A helical minibinder against an Eggerthellales phosphoesterase

The target is a phosphoesterase from Eggerthellales, and the sequence used here may be one domain of it. The site is a patch of helices and adjoining loops, where an exposed tryptophan lies among charged and polar side chains.

Target sequence: MKVGLVSDLHRQLPTAVMEALQGVDRILCAGDIEVEPILWELQTIAPVTAVKGNNDYGIDLPLSTTFILEGVRFFMVHRPQDIGTPADDVAVVVHGHTHIPRNEVIGGVHYINPGSPSYPRGGSDPSVAILILRDSAVERVEFISVGEYEKMPPRQG

Starting binder, 66 residues: QPIYLSREEFRAIIRIIIAEFRKEMRRYSSSGDSEEAAEEMRERFRQMIWEFYRRMEEEEEEHQHQ

Folding the sequences together gives this model.
Amino acid sequence: MKVGLVSDLHRQLPTAVMEALQGVDRILCAGDIEVEPILWELQTIAPVTAVKGNNDYGIDLPLSTTFILEGVRFFMVHRPQDIGTPADDVAVVVHGHTHIPRNEVIGGVHYINPGSPSYPRGGSDPSVAILILRDSAVERVEFISVGEYEKMPPRQG
Amino acid sequence: QPIYLSREEFRAIIRIIIAEFRKEMRRYSSSGDSEEAAEEMRERFRQMIWEFYRRMEEEEEEHQHQ
């Protein structure tokens, strides 16, 4: 199973992000999209699971969520400060907020932040991540550089 | 003439449109149609999504000031 990870788009959905996510089976969005059409566009690629970021006013999303993909239990929340102690059966924690890619294993748990395609920080590339799940485990985590973002046209009218 | 729709009604319509779009994109992939034709359909769909969103925001704005 291929899982696309994206976060911190902040009103922009560059074409390079859409291209990088083509062919994934599921998309996880760790929040801060700021406008609902971003979710609708991502949903044209694959089913989307998303959480609410601190800038997602008026968007009906949970603050955190847990789910299972290919026998792998996930916990997703926007801010790393809100992770707390993951439940014993959580194998993957996905978050955003920092705009910095993260791929760490702590206590047997994968902590992954896909970074930000729109506003990378800490000298990082604009990025998304691809997670490969196999045999009830994380087989691989890949980060894809998406280059410069492409602005959406301004609203006419 | 614009018809008033609630946010939930806009979301329900958008879900249907996304489902139909996925079906159409599946057809292009299976038939071996050109990648250029598939990209044109994605762009037209993107424009329709953002137009729907603009209308939803305009409808809500009008009703907020009653």

Every structure here is computed, and each change in binding is a model's prediction about the interface, never a measurement.

From the binder's first helix, R7 and R11 form salt bridges with target E36, I14 and I18 lie against target W40, F21 meets target T44, and R22 hydrogen-bonds to the backbone of target Q43. From the second, R46 and W50 engage target E41, F45 meets T44, and I49, Y53 and M56 gather around W40. Mutations are always in the binder, and each trial is compared with the parent, the best design so far.

Trial 1 makes R22P, R54Q and E58A, and the variant is predicted to bind more weakly. The model cannot place it reliably, so its new contacts are unknown. In the parent, R22 reaches target Q43 and A46. Proline cannot supply that hydrogen bond and tends to bend a helix, making it a likelier culprit than the two peripheral mutations.

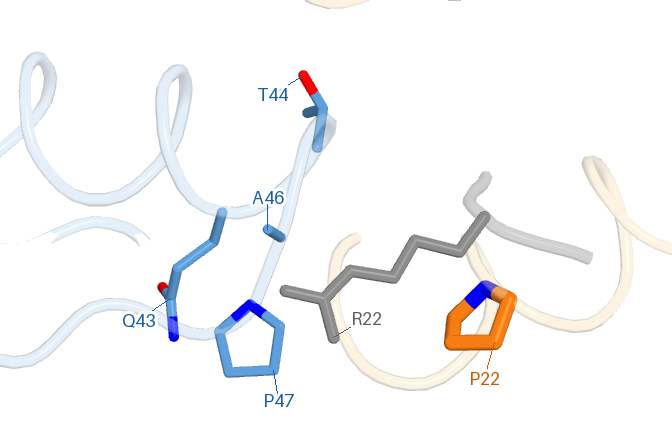
R22P beside target Q43, T44, A46 and P47, with the old side chain gray, the new one orange and target residues blue. These views use one predicted model apiece and draw its polar contacts as dashes; the text counts only contacts that most of the models share.

Trial 2 combines I14P, R54Y and E58D, and computed binding goes down. Again no dependable binding mode emerges. Binder R54 only grazes target Q156 and E58 has no lasting partner, whereas I14 rests against target W40. A proline there probably disturbs both that contact and the first helix.

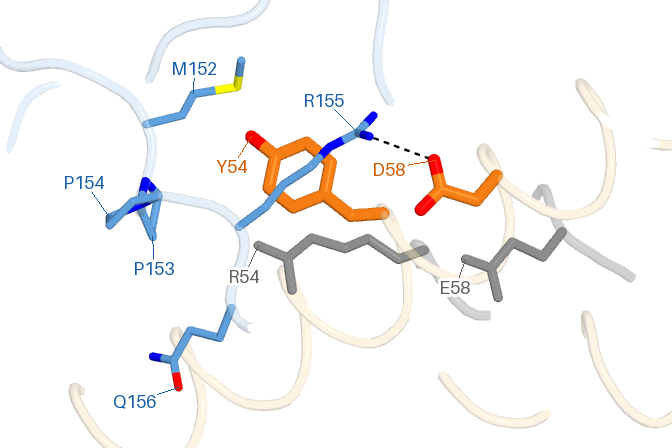
R54Y and E58D near target residues M152 through Q156.

With I14R, F45M and R55L in trial 3, predicted affinity is lower. The binder's position becomes uncertain. Arginine brings a charge where isoleucine offers a compact, greasy surface to target W40, which may be the problem. However, F45M also alters a contact with target T44, so blame cannot be assigned. Binder R55 has no steady contact to lose.

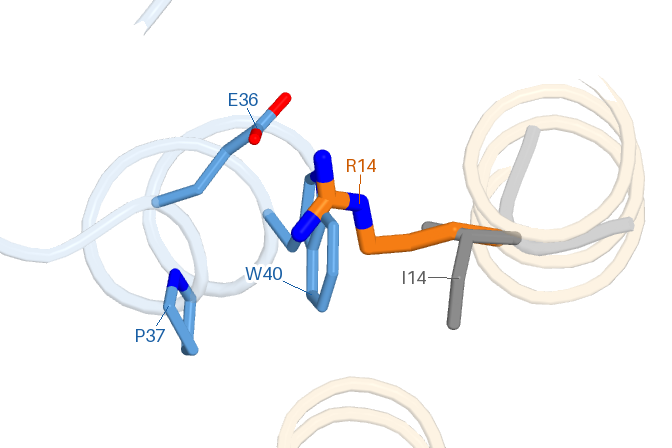
I14R, overlaid on the parent's pose, with target E36, P37 and W40.

Trial 4 introduces F21S, Y53N and E57Y, a set predicted to be damaging. Small polar residues replace the rings of binder F21, which lies on target T44, and Y53, which covers target V35, P37 and W40. Losing so much nonpolar surface could explain why the model finds no convincing complex.

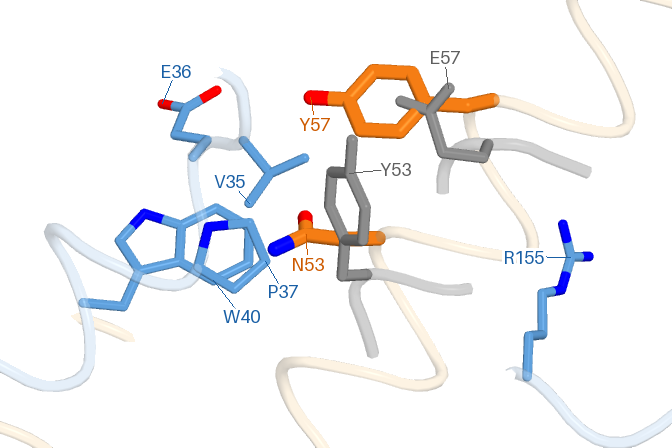
Y53N and E57Y, superposed on the parent's pose, with target V35, E36, P37, W40 and R155.

Trial 5 tries I49V, R54G and E58A, which are predicted to be tolerated, with binding about unchanged. The shorter valine keeps target P37 and W40 but no longer reaches E41. Glycine gives up the faint touch on target Q156, position 58 stays free, and binder R22 gains contact with target T44. Position 49 apparently accepts a slightly smaller branched side chain. With no gain, the parent is kept.

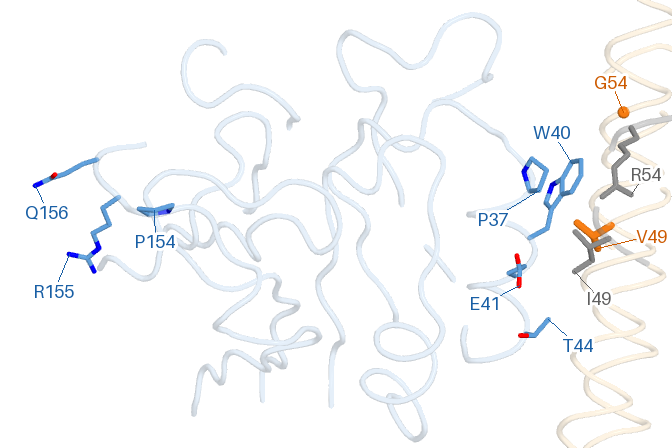
I49V and R54G with target P37, W40, E41, T44 and P154 through Q156.

In trial 6, R22A, Y53M and E58R give what is expected to be a weaker binder. No trustworthy arrangement is found. Alanine suits a helix but cannot make arginine's hydrogen bond to target Q43, and methionine lacks the flat ring that Y53 lays over target P37 and W40. Either loss could matter.

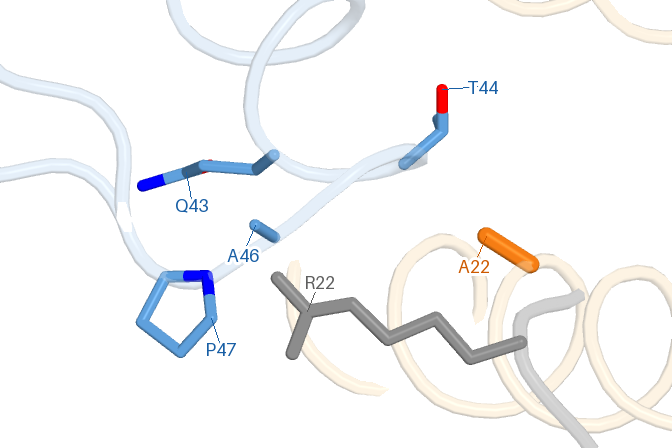
R22A, placed on the parent's pose, beside target Q43, T44, A46 and P47.

Trial 7 brings R42M, R46Y and I49R, and computed binding falls. Binder R42 only brushes target Q22, but R46 forms a salt bridge with target E41 that tyrosine cannot reproduce. I49R meanwhile puts a long, charged side chain into a snug spot by target P37 and W40. Both are plausible causes, though the new contacts cannot be resolved.

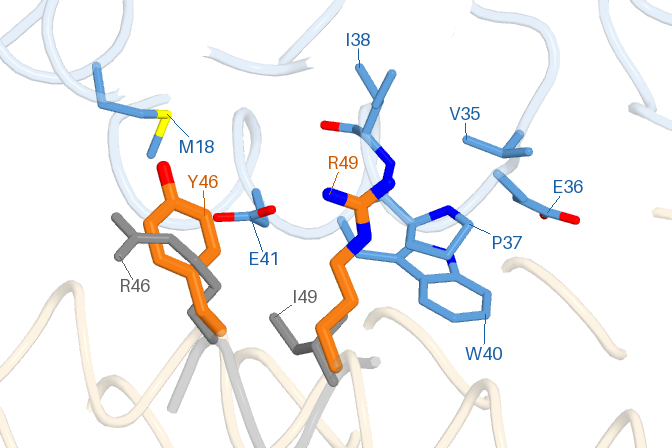
R46Y and I49R, overlaid on the parent's pose, with target M18, V35 through I38, W40 and E41.

Trial 8 makes F21Y, R42F, I49L and R54E, and predicted affinity drops. The model does not settle on a placement. The changes facing target T44 and W40 look mild, as tyrosine adds a hydroxyl to F21 and leucine moves the branch point of I49. Shape may matter closely here, but the contacts do not explain the result.

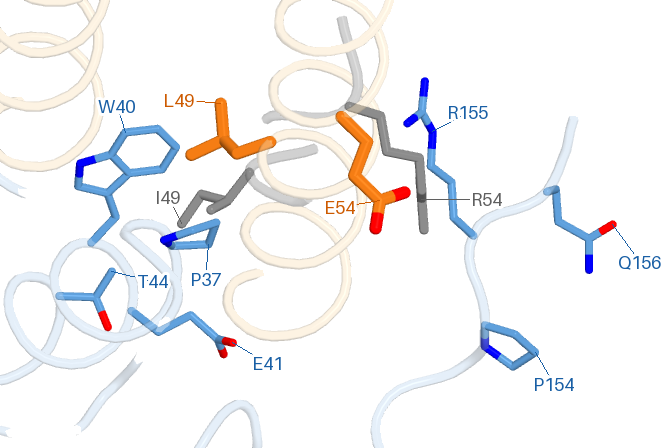
I49L and R54E, superposed on the parent's pose, with target P37, W40, E41, T44 and P154 through Q156.

R22L, R42Q and Y53M, in trial 9, are predicted to weaken binding. The complex is again poorly defined. Leucine might cover target A46, but its side chain cannot hydrogen-bond to the Q43 backbone. Since Y53M once more accompanies the loss of R22, the two effects remain entangled.

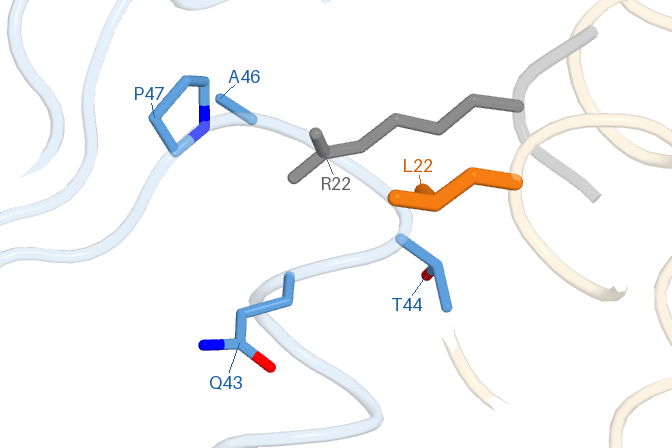
R22L, laid onto the parent's pose, near target Q43, T44, A46 and P47.

Trial 10 carries F21W, M56L and E58Y and is predicted to bind more weakly. Tryptophan may be too bulky where F21 meets target T44, or leucine may fit target W40 less well than the flexible M56. Without a credible modelled complex, these remain guesses.

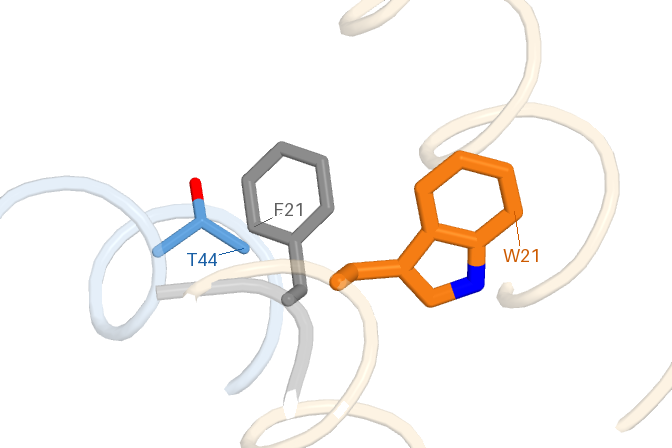
F21W next to target T44.

For trial 11, with R22D, Y53D and E58Q, computed binding goes down. The binder has no well-supported position. Aspartate cannot donate R22's hydrogen bond to target Q43, and at position 53 it replaces a ring with a negative charge near target E36 and the nonpolar P37 and W40. Both seem poor chemical matches.

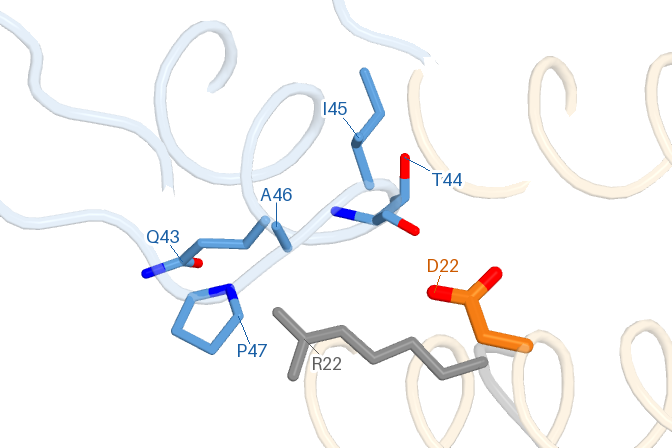
R22D, overlaid on the parent's pose, with target residues Q43 through P47.

Trial 12 combines R7Y, R11E, F45I and R46W, and the result is expected to be a weaker binder. The mutations remove the arginines that pair with target E36 and E41, and reshape the contact with T44. R11E may even repel E36. Lost charge pairing is a reasonable inference, although no reliable structure shows it.

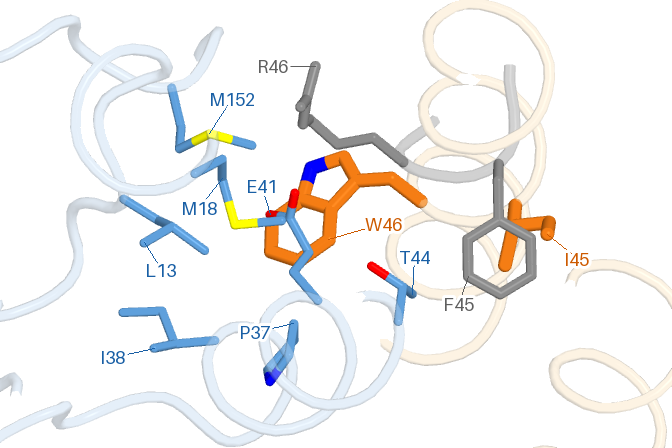
R46W and F45I, placed on the parent's pose, with target L13, M18, P37, I38, E41, T44 and M152.

Trial 13 makes E39R, R54E and E57M, and the variant is predicted to bind far more tightly. Binder E39 had no steady partner, but the arginine forms a salt bridge with target E19, turning a like charge into a complementary one. Positions 54 and 57 lose their faint contacts with target Q156 and R155. Elsewhere, binder I18 and R22 gain target T44 and F52 gains W40, while Y53 leaves V35. The new salt bridge is the most direct explanation, but it is not tested alone. All three mutations pass into the new parent.

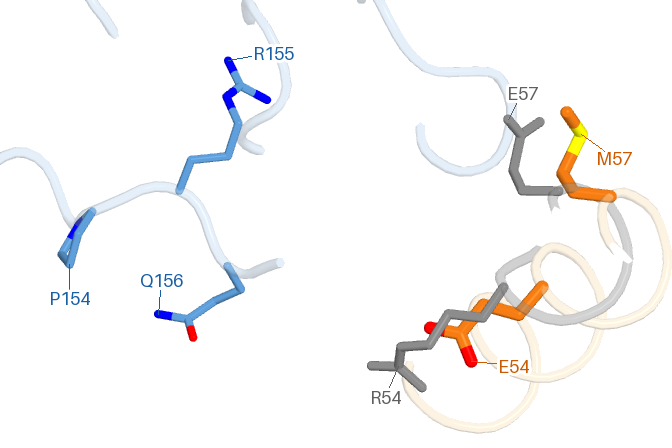
R54E and E57M near target P154, R155 and Q156.

Trial 14 adds R7A, R15L, F45M and Y53W, which together are predicted to be advantageous. Tryptophan keeps the tyrosine's contacts with target P37 and W40 and extends to E36, so its broader ring may cover this surface better. Methionine preserves the contact with target T44, which suggests F45M was not the main trouble in trial 3. L15 lightly touches target W40 and Q43, where R15 had no steady contact. R7 by now only grazes target G58, so alanine sacrifices little. The credit is shared, and this variant becomes the parent.

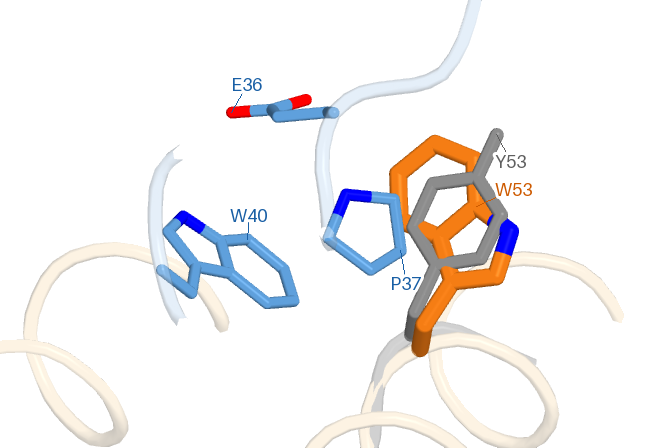
Y53W with target E36, P37 and W40.

In trial 15, R11L, I14R, L15K and F52D make predicted affinity much lower. The model can no longer locate the binder with any certainty. Leucine removes the salt bridge to target E36, while the other mutations put charges in place of nonpolar residues that touch or skim target W40. Both variants containing I14R lose ground, consistent with a need for nonpolar surroundings at W40, though neither isolates it.

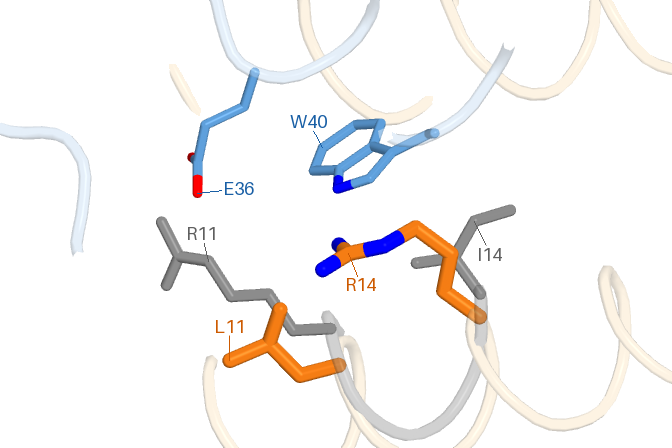
R11L and I14R beside target E36 and W40.

Trial 16 tests F10A, S31A and E61A, and computed binding stays about the same. None of these positions has a lasting contact with the target before or after, which probably explains why even removing a phenylalanine has so little effect. The parent is retained.

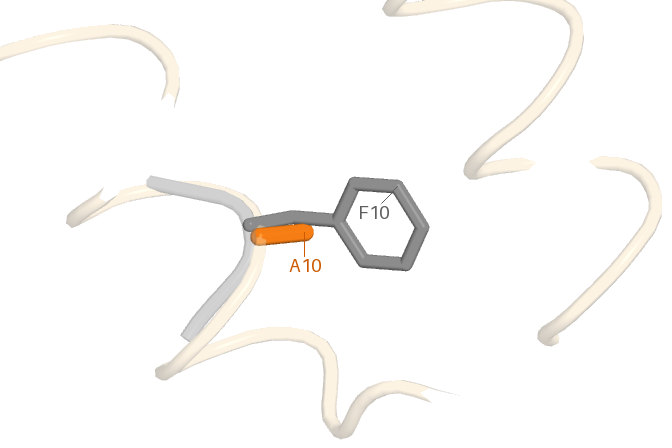
F10A, with no target residue close enough to be drawn.

With S29R, S31A and R55Q in trial 17, predicted affinity is essentially unchanged. The new arginine just reaches target Q22 and G23, while positions 31 and 55 still have no steady partner. Such a glancing contact seems to add little, and the mutations are not carried forward.

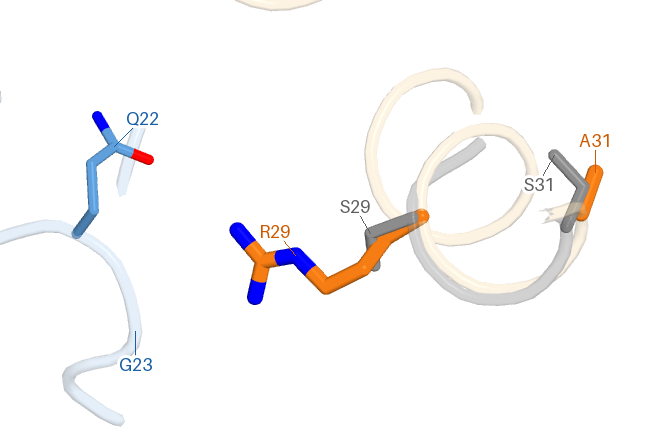
S29R and S31A near target Q22 and G23.

The best design is the one from trial 14, carrying R7A, R15L, E39R, F45M, Y53W, R54E and E57M. It is predicted to bind far more tightly than the starting binder, and its interface is modelled with confidence.

Final binder: QPIYLSAEEFRAIILIIIAEFRKEMRRYSSSGDSEEAAREMRERMRQMIWEFWERMMEEEEEHQHQ

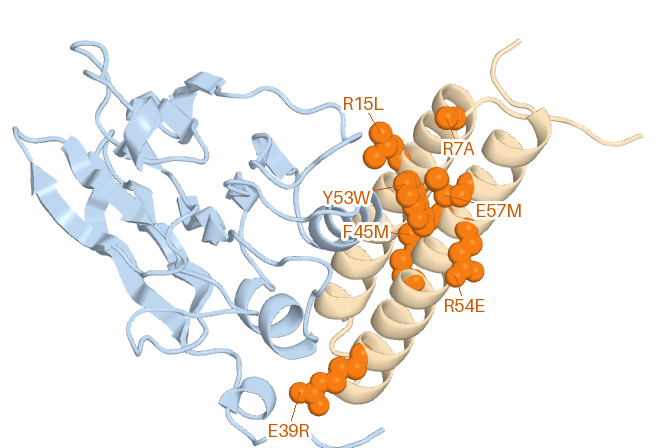
The whole final complex, with the target pale blue, the binder pale orange and side chains that differ from the start as orange spheres.

The predictions favor a nonpolar cover for target P37 and W40, supplied by binder I14, I18, I49, W53 and M56. Position 49 suits isoleucine or valine, and position 53 a large aromatic ring. Binder W50 lies against target V35 and P37 and hydrogen-bonds to E41. Target T44 is met by phenylalanine at binder position 21 and methionine or phenylalanine at 45.

Around this core, the predictions favor arginines: binder R11 for target E36, R39 for E19, R46 for E41, and R22 for the Q43 backbone. In the final model, R46 also hydrogen-bonds to target T15 and the L13 backbone, and binder R42 rests against target Q22. Binder positions 10, 31, 54, 55, 58 and 61 appear more forgiving. Because mutations always come in groups, these preferences are inferences, but the predictions argue against prolines in the first helix, charged or small polar replacements in the nonpolar core, and removal of the arginines that hold its rim.